Mutating a nanobody against a Frankiaceae DNA-binding protein

The target is a DNA-binding protein from Frankiaceae: MTADDDDPYDLVGVTEIAAALGVGRARADVITRYRSFPLPVVARERIRLWRRRDATAWLDRHRPNWGGWPPAS

The starting nanobody, numbered sequentially like the target, is: EVQLVESGGGLVQAGGSLRLSCAASGFTSSYYALYWYRQAPGKEREWVAAIEEYMPPEYADSVKGRFTISRDNSKNTVYLQMNSLKPEDTAVYYCNVDIRVSPGDWKDYWGQGTQVTVSS

Structure prediction before any mutation:
Amino acid sequence: MTADDDDPYDLVGVTEIAAALGVGRARADVITRYRSFPLPVVARERIRLWRRRDATAWLDRHRPNWGGWPPAS
Amino acid sequence: EVQLVESGGGLVQAGGSLRLSCAASGFTSSYYALYWYRQAPGKEREWVAAIEEYMPPEYADSVKGRFTISRDNSKNTVYLQMNSLKPEDTAVYYCNVDIRVSPGDWKDYWGQGTQVTVSS
């Protein structure tokens, strides 16, 4: 996954958000259901995806010093 | 050492109320969050409510307007006030804390659970 801010398909899921938060996936699933958390741009039965910039704005505001997105593997 | 002690569960008729308590000890962190989860027989454990420092409380859709999470920092205790209880609220309720032990490093702790049974 490339981290190009201009790419409209630069999306992150719960797994990527968990890595950014430094928590397990189950915890990230809860945090992404907070009312304060942005709405996903893709929402299917078993998949939720957000624009990276939307998740980034939430992390910057609510998790100071979160360290940025980990490198793509 | 972190300890979580839950209390307040029991049997209640539908429409009734219960207040659960989670007494926490053995940690000091300005970044901790406390969560309530529940698990009904044959179902996966599900999140119910969260309280974090410096944020409003958060709730699962199934309990909004009926449940209220609150904190008494003088007693290091978090409460879950459950009103208008329904049979589908029947479950073992667990409290859970995430404690940031260093940047990017979190450790979670669970209570033993308390049974809530709502009869019709």

All structures and effects on binding described here are computed, not measured.

Round 1 makes Y35G and M55I in the nanobody, and the pair is predicted to weaken binding. Y35 in CDR1 lies against target R27 and V30 and hydrogen-bonds to target Y34, while M55 in CDR2 nestles among target Y34, W58 and H62. The variant cannot be placed reliably, but glycine presumably leaves a hole, and branched isoleucine may fit poorly among the rings. The starting sequence remains the working design.

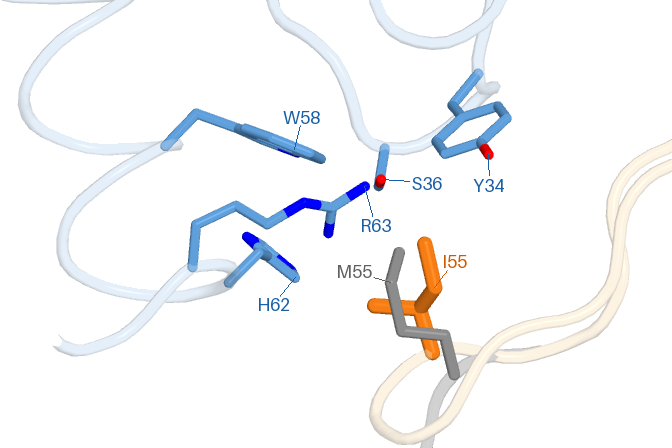
M55I beside target Y34, W58 and H62, with the old side chain gray, the new one orange and target residues blue. In every panel, a dashed line is a polar contact in that particular model; some don't hold up in repeat predictions, and the text doesn't count them.

In round 2, E52M with E58A is also predicted to weaken binding. Both CDR2 glutamates touch target Y34. E52 also hydrogen-bonds to it and forms a salt bridge with target R63, while E58 bonds to the backbone of target R35. No dependable pose emerges, but neither replacement could supply those polar interactions.

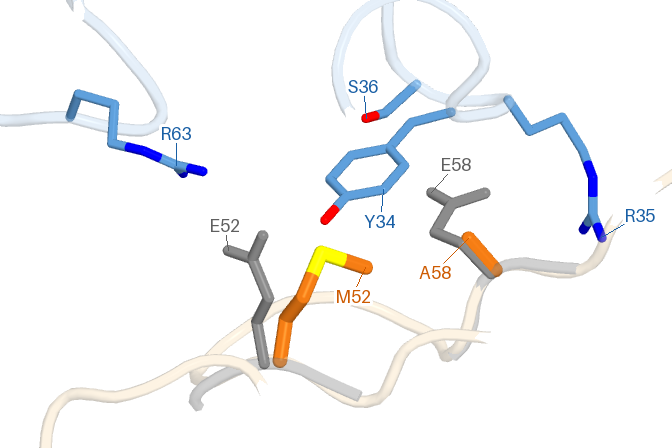
E52M and E58A overlaid on the earlier pose, near target Y34, R35 and R63.

Round 3 tries Y59I and N96K, and predicted binding weakens. Binder Y59 has no lasting contact, but N96 in CDR3 hydrogen-bonds to target R27. Lysine would bring a positive charge up to that arginine, a plausible cause, although the variant's placement is uncertain.

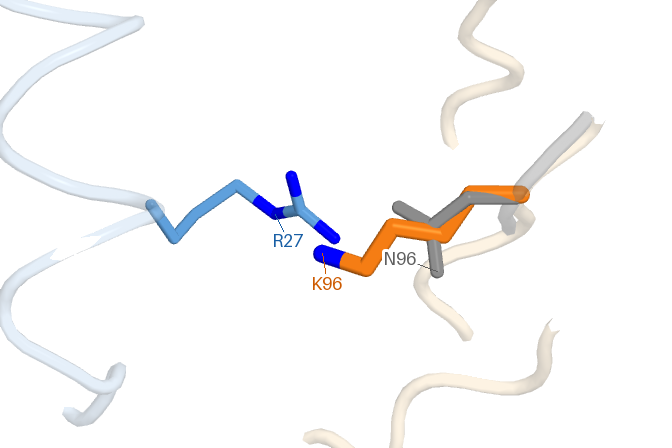
N96K overlaid on the earlier pose, next to target R27.

Y35F, A50S and D98M, in round 4, are predicted to weaken binding. Phenylalanine lacks the hydroxyl that bonds to target Y34, serine adds polarity where A50 meets that same residue, and methionine cannot keep the salt bridge from D98 to target R27. With no reliable pose, any of these could be responsible.

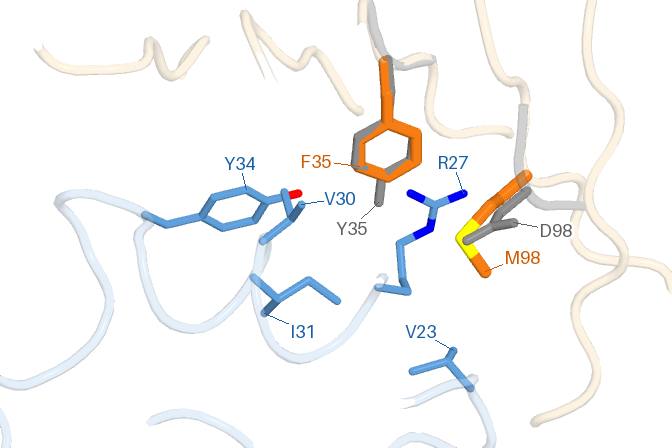
Y35F and D98M overlaid on the earlier pose, with target R27, V30 and Y34.

Round 5 introduces D105R and W106F in CDR3, which are predicted to strengthen binding. W106 touches target V23 and hydrogen-bonds to the backbone of target L21; phenylalanine gives up that bond and rests on target G22 and V23. Position 105 has no steady contact before or after. Elsewhere, binder W47 picks up target R33 and E58 bonds to target S36, while Y35 loses its bond to target Y34. These exchanges do not clearly explain the gain. Both mutations enter the working design.

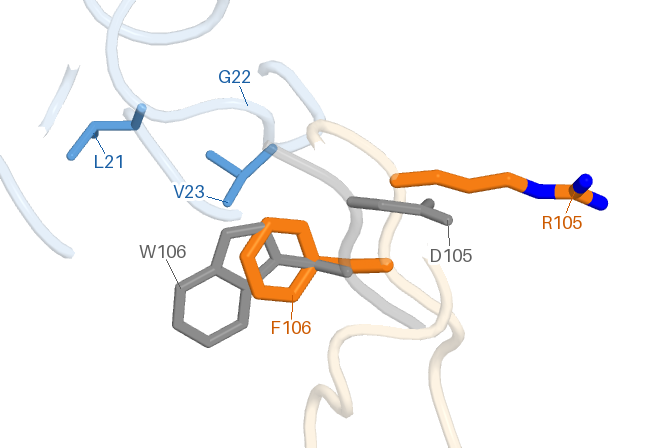
W106F and D105R near target L21, G22 and V23.

Round 6 pairs E52D with D98P and is predicted to weaken binding sharply. Aspartate keeps the charge of E52 but may be too short to reach target Y34 and R63. Proline removes the charge facing target R27 and constrains the CDR3 backbone. Both explanations are inferences, since the complex is poorly defined.

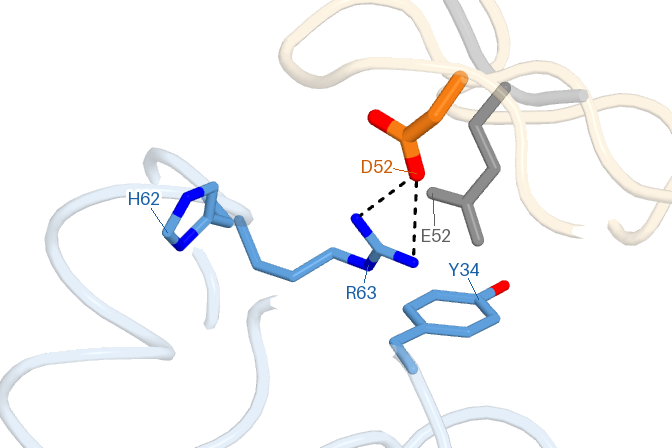
E52D with target Y34, H62 and R63.

With Y35N, A50I and D98S in round 7, predicted binding is much weaker. The variant finds no convincing position. Asparagine probably covers target R27 and V30 less well than a ring, serine cannot pair charges with R27, and isoleucine may crowd target Y34 where alanine fits.

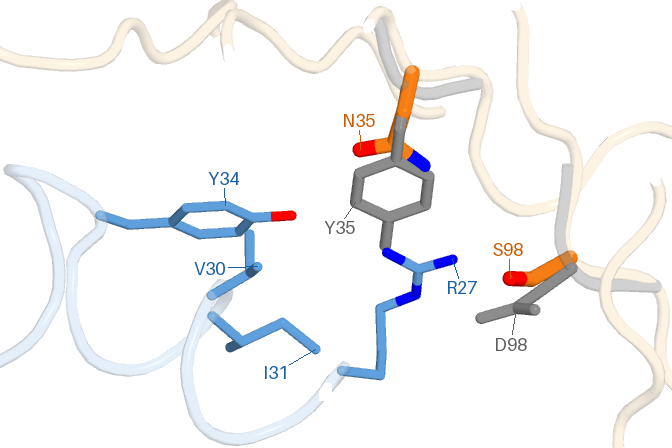
Y35N and D98S overlaid on the earlier pose, near target R27, V30 and Y34.

Round 8 combines Y35D, G104D and F106M, which are predicted to weaken binding greatly. The ring against target R27 and V30 goes, as does the one on target G22 and V23. Binder G104 only grazes G22, but its flexibility may help CDR3 turn. The new contacts cannot be read with confidence.

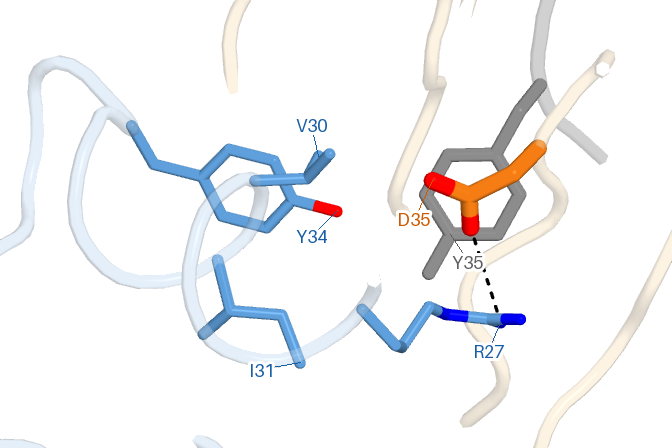
Y35D among target R27, V30, I31 and Y34.

A50M, E58M and D98Q follow in round 9, with a large predicted weakening of binding. The pose is unresolved, but the chemistry suggests why. Methionine needs more room than A50 beside target Y34 and cannot replace the hydrogen bonds from E58 to target R35 and S36. Glutamine offers target R27 no countercharge.

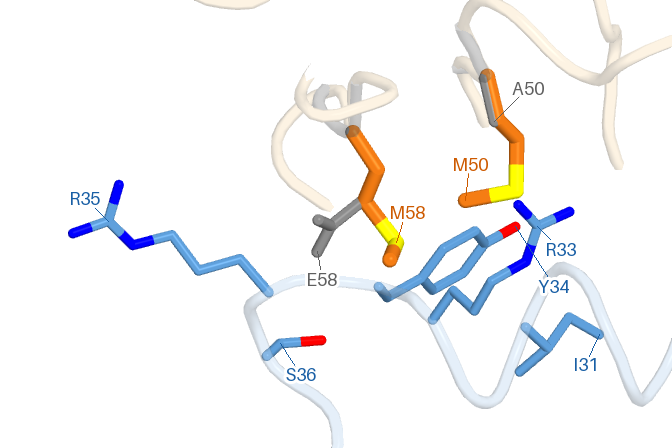
E58M and A50M overlaid on the earlier pose, beside target Y34, R35 and S36.

Round 10 makes R100F, F106W and K107D, and the set is predicted to strengthen binding substantially. Where R100 has no steady partner, phenylalanine lies against target N65. The restored tryptophan spans target V23 and R63, and its backbone bonds to that of target G22. Position 107 stays without a steady contact. Binder Y31 now engages target P64, and Y35 regains its bond to target Y34, although Y35 leaves target V30 and W47 leaves target R33.

Wider aromatic contact probably helps, and a less positive CDR3 may suit this arginine-rich surface, but no single mutation can take the credit. All three join the working design.

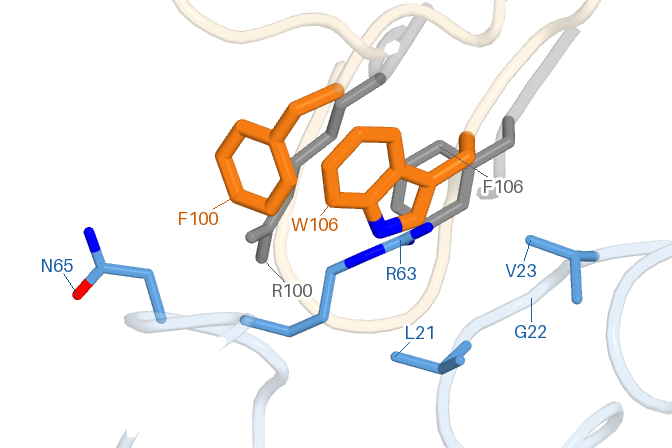
F106W and R100F, with the old binder overlaid on the new pose, near target G22, V23, R63 and N65.

In round 11, A50V, D98N and F100L are predicted to weaken binding severely. Asparagine keeps roughly the shape of D98 but drops the charge that pairs with target R27. Valine adds bulk against target Y34, and leucine removes the flat face on target N65. Modest as each change looks, together they leave no trustworthy pose.

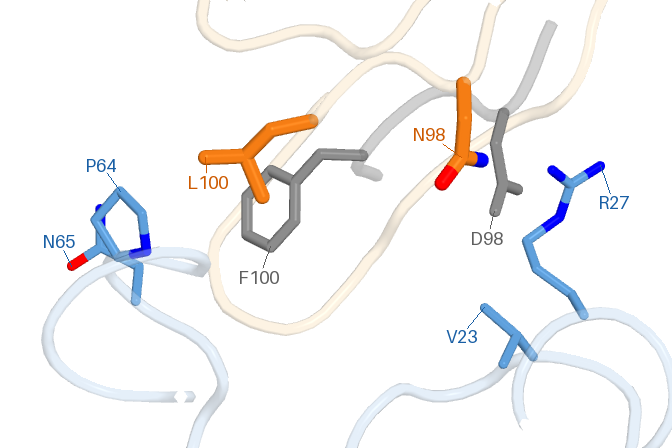
D98N and F100L with target R27, P64 and N65.

Round 12 brings L34M, Y54G and M55L, and much weaker binding is predicted. Binder Y54 lies on target H62 and P64 and makes a backbone hydrogen bond with H62; glycine keeps none of this. Leucine at 55 still touches target Y34 and H62 but misses W58. Binder position 34 has no steady contact either way. The hydrogen bond from Y31 shifts from the target's P64 backbone to that of H62, while Y35 loses target R63 and W47 loses target Y34. A poorer CDR2 fit seems to loosen its neighbours too.

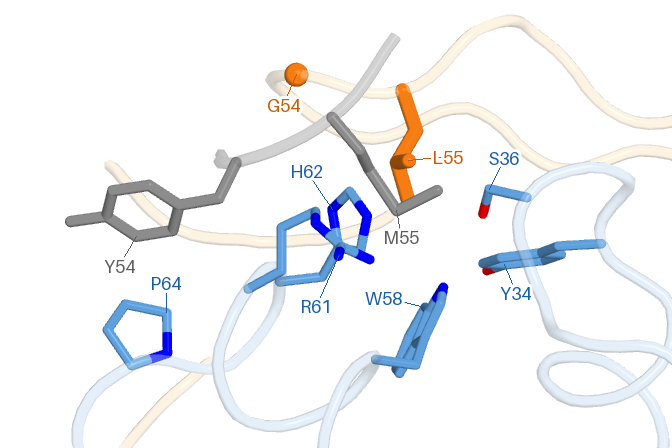
M55L and Y54G against target Y34, W58, H62 and P64.

Y35W, E58W and N96Y, in round 13, are predicted to weaken binding markedly. All three original residues make hydrogen bonds to the target: Y35 with Y34 and R63, E58 with R35 and S36, and N96 with R27. Bulkier aromatics probably disrupt that geometry, though the variant is too uncertainly placed to show how.

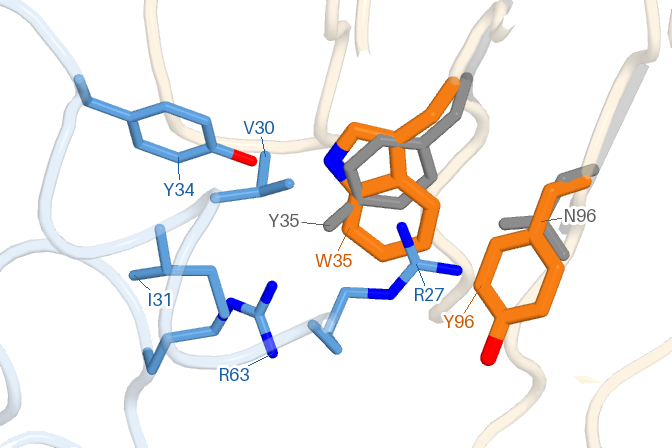
Y35W and N96Y overlaid on the earlier pose, near target R27, Y34 and R63.

Round 14 tests Y35K with E52I, and predicted binding falls steeply. Lysine would put a positive charge between target R27 and R63, just as isoleucine removes the carboxylate serving target R63 and Y34. Repulsion is a reasonable guess, with no firm pose to confirm it.

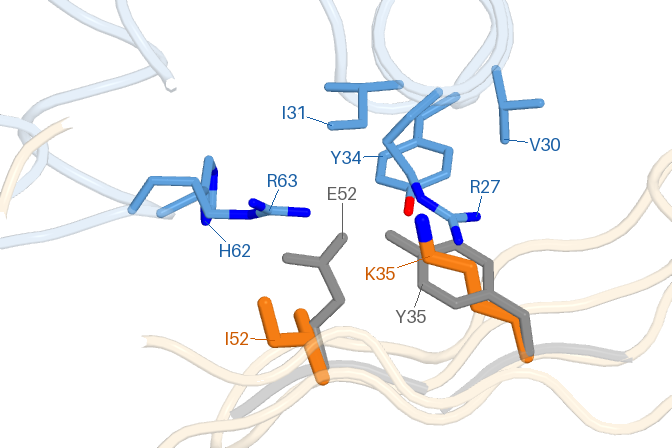
Y35K and E52I overlaid on the earlier pose, with target R27, Y34 and R63.

For Y54I, M55E and N96D in round 15, the prediction is far weaker binding. Isoleucine removes the ring on target H62 and P64, and glutamate brings charge into methionine's niche among target Y34, W58 and H62. Aspartate at 96 could in principle suit target R27, but its own effect is hidden in a variant with no settled pose.

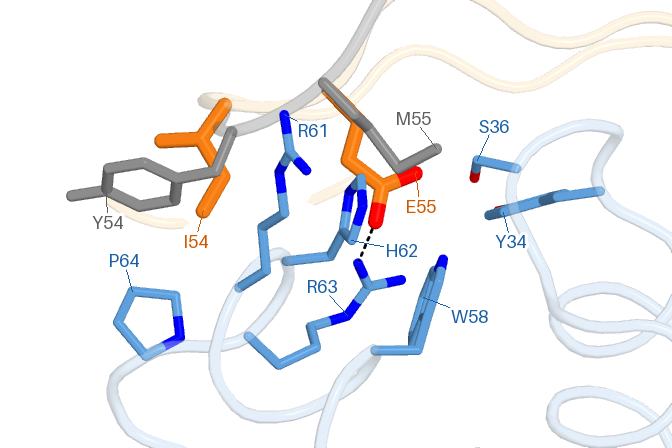
M55E and Y54I beside target Y34, W58, H62 and P64.

Round 16 makes Y54G and G104P, which are predicted to weaken binding greatly. Glycine again removes the ring facing target H62 and P64. Binder G104 by now shares a backbone hydrogen bond with target W66, and proline, rigid and lacking an amide hydrogen, may be incompatible with that arrangement. The complex is too uncertain to separate the two effects.

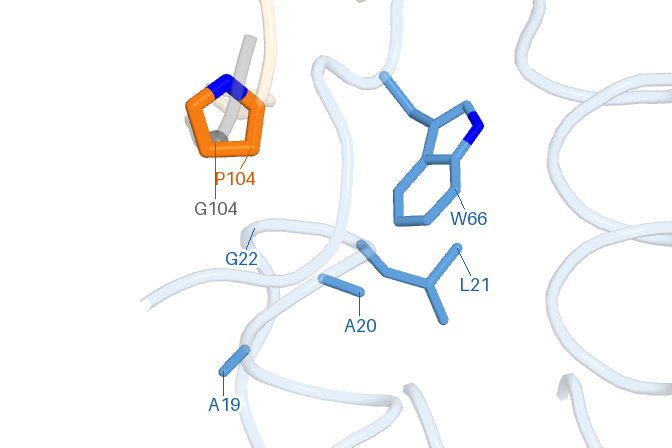
G104P near target L21, G22 and W66.

The best design is the one from round 10, which differs from the start by R100F, D105R and K107D and is predicted to bind far more strongly, with a confidently modelled interface: EVQLVESGGGLVQAGGSLRLSCAASGFTSSYYALYWYRQAPGKEREWVAAIEEYMPPEYADSVKGRFTISRDNSKNTVYLQMNSLKPEDTAVYYCNVDIFVSPGRWDDYWGQGTQVTVSS

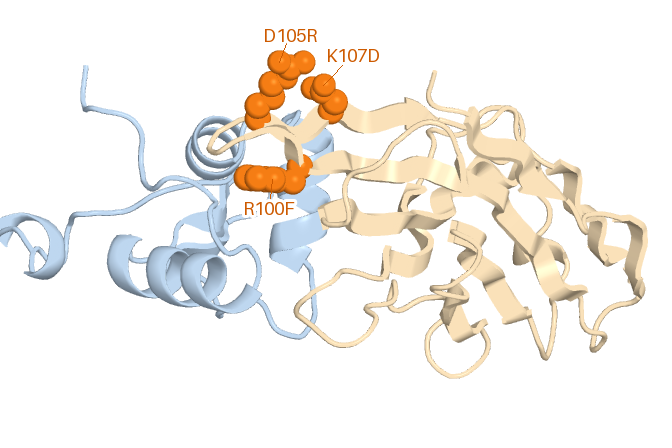
The final complex, with the target pale blue, the binder pale orange and side chains that differ from the start as orange spheres.

The predictions favor a binder that meets the target's arginines with acidic and hydrogen-bonding side chains: D98, N96 and framework Y37 at target R27, and E52 at target R63, with Y35 reaching both. Around target Y34 they favor aromatic W47, small A50 and flexible, hydrophobic M55, with E58 bonding to the adjoining target loop. Along the target's H62 to N65 stretch they favor aromatics, namely Y31, Y54, F100 and W106, while the backbone of binder residues 104 to 106 bonds to target W66, L21 and G22.

The changes to avoid are neutralizing D98 or E58, shortening or neutralizing E52, replacing Y35 or Y54, enlarging A50, placing lysine near the target's arginines and substituting G104. Because every mutation comes with others, these are patterns across combinations. The predicted gains come from remodelling CDR3 between positions 100 and 107 while keeping the residues around target R27 and Y34.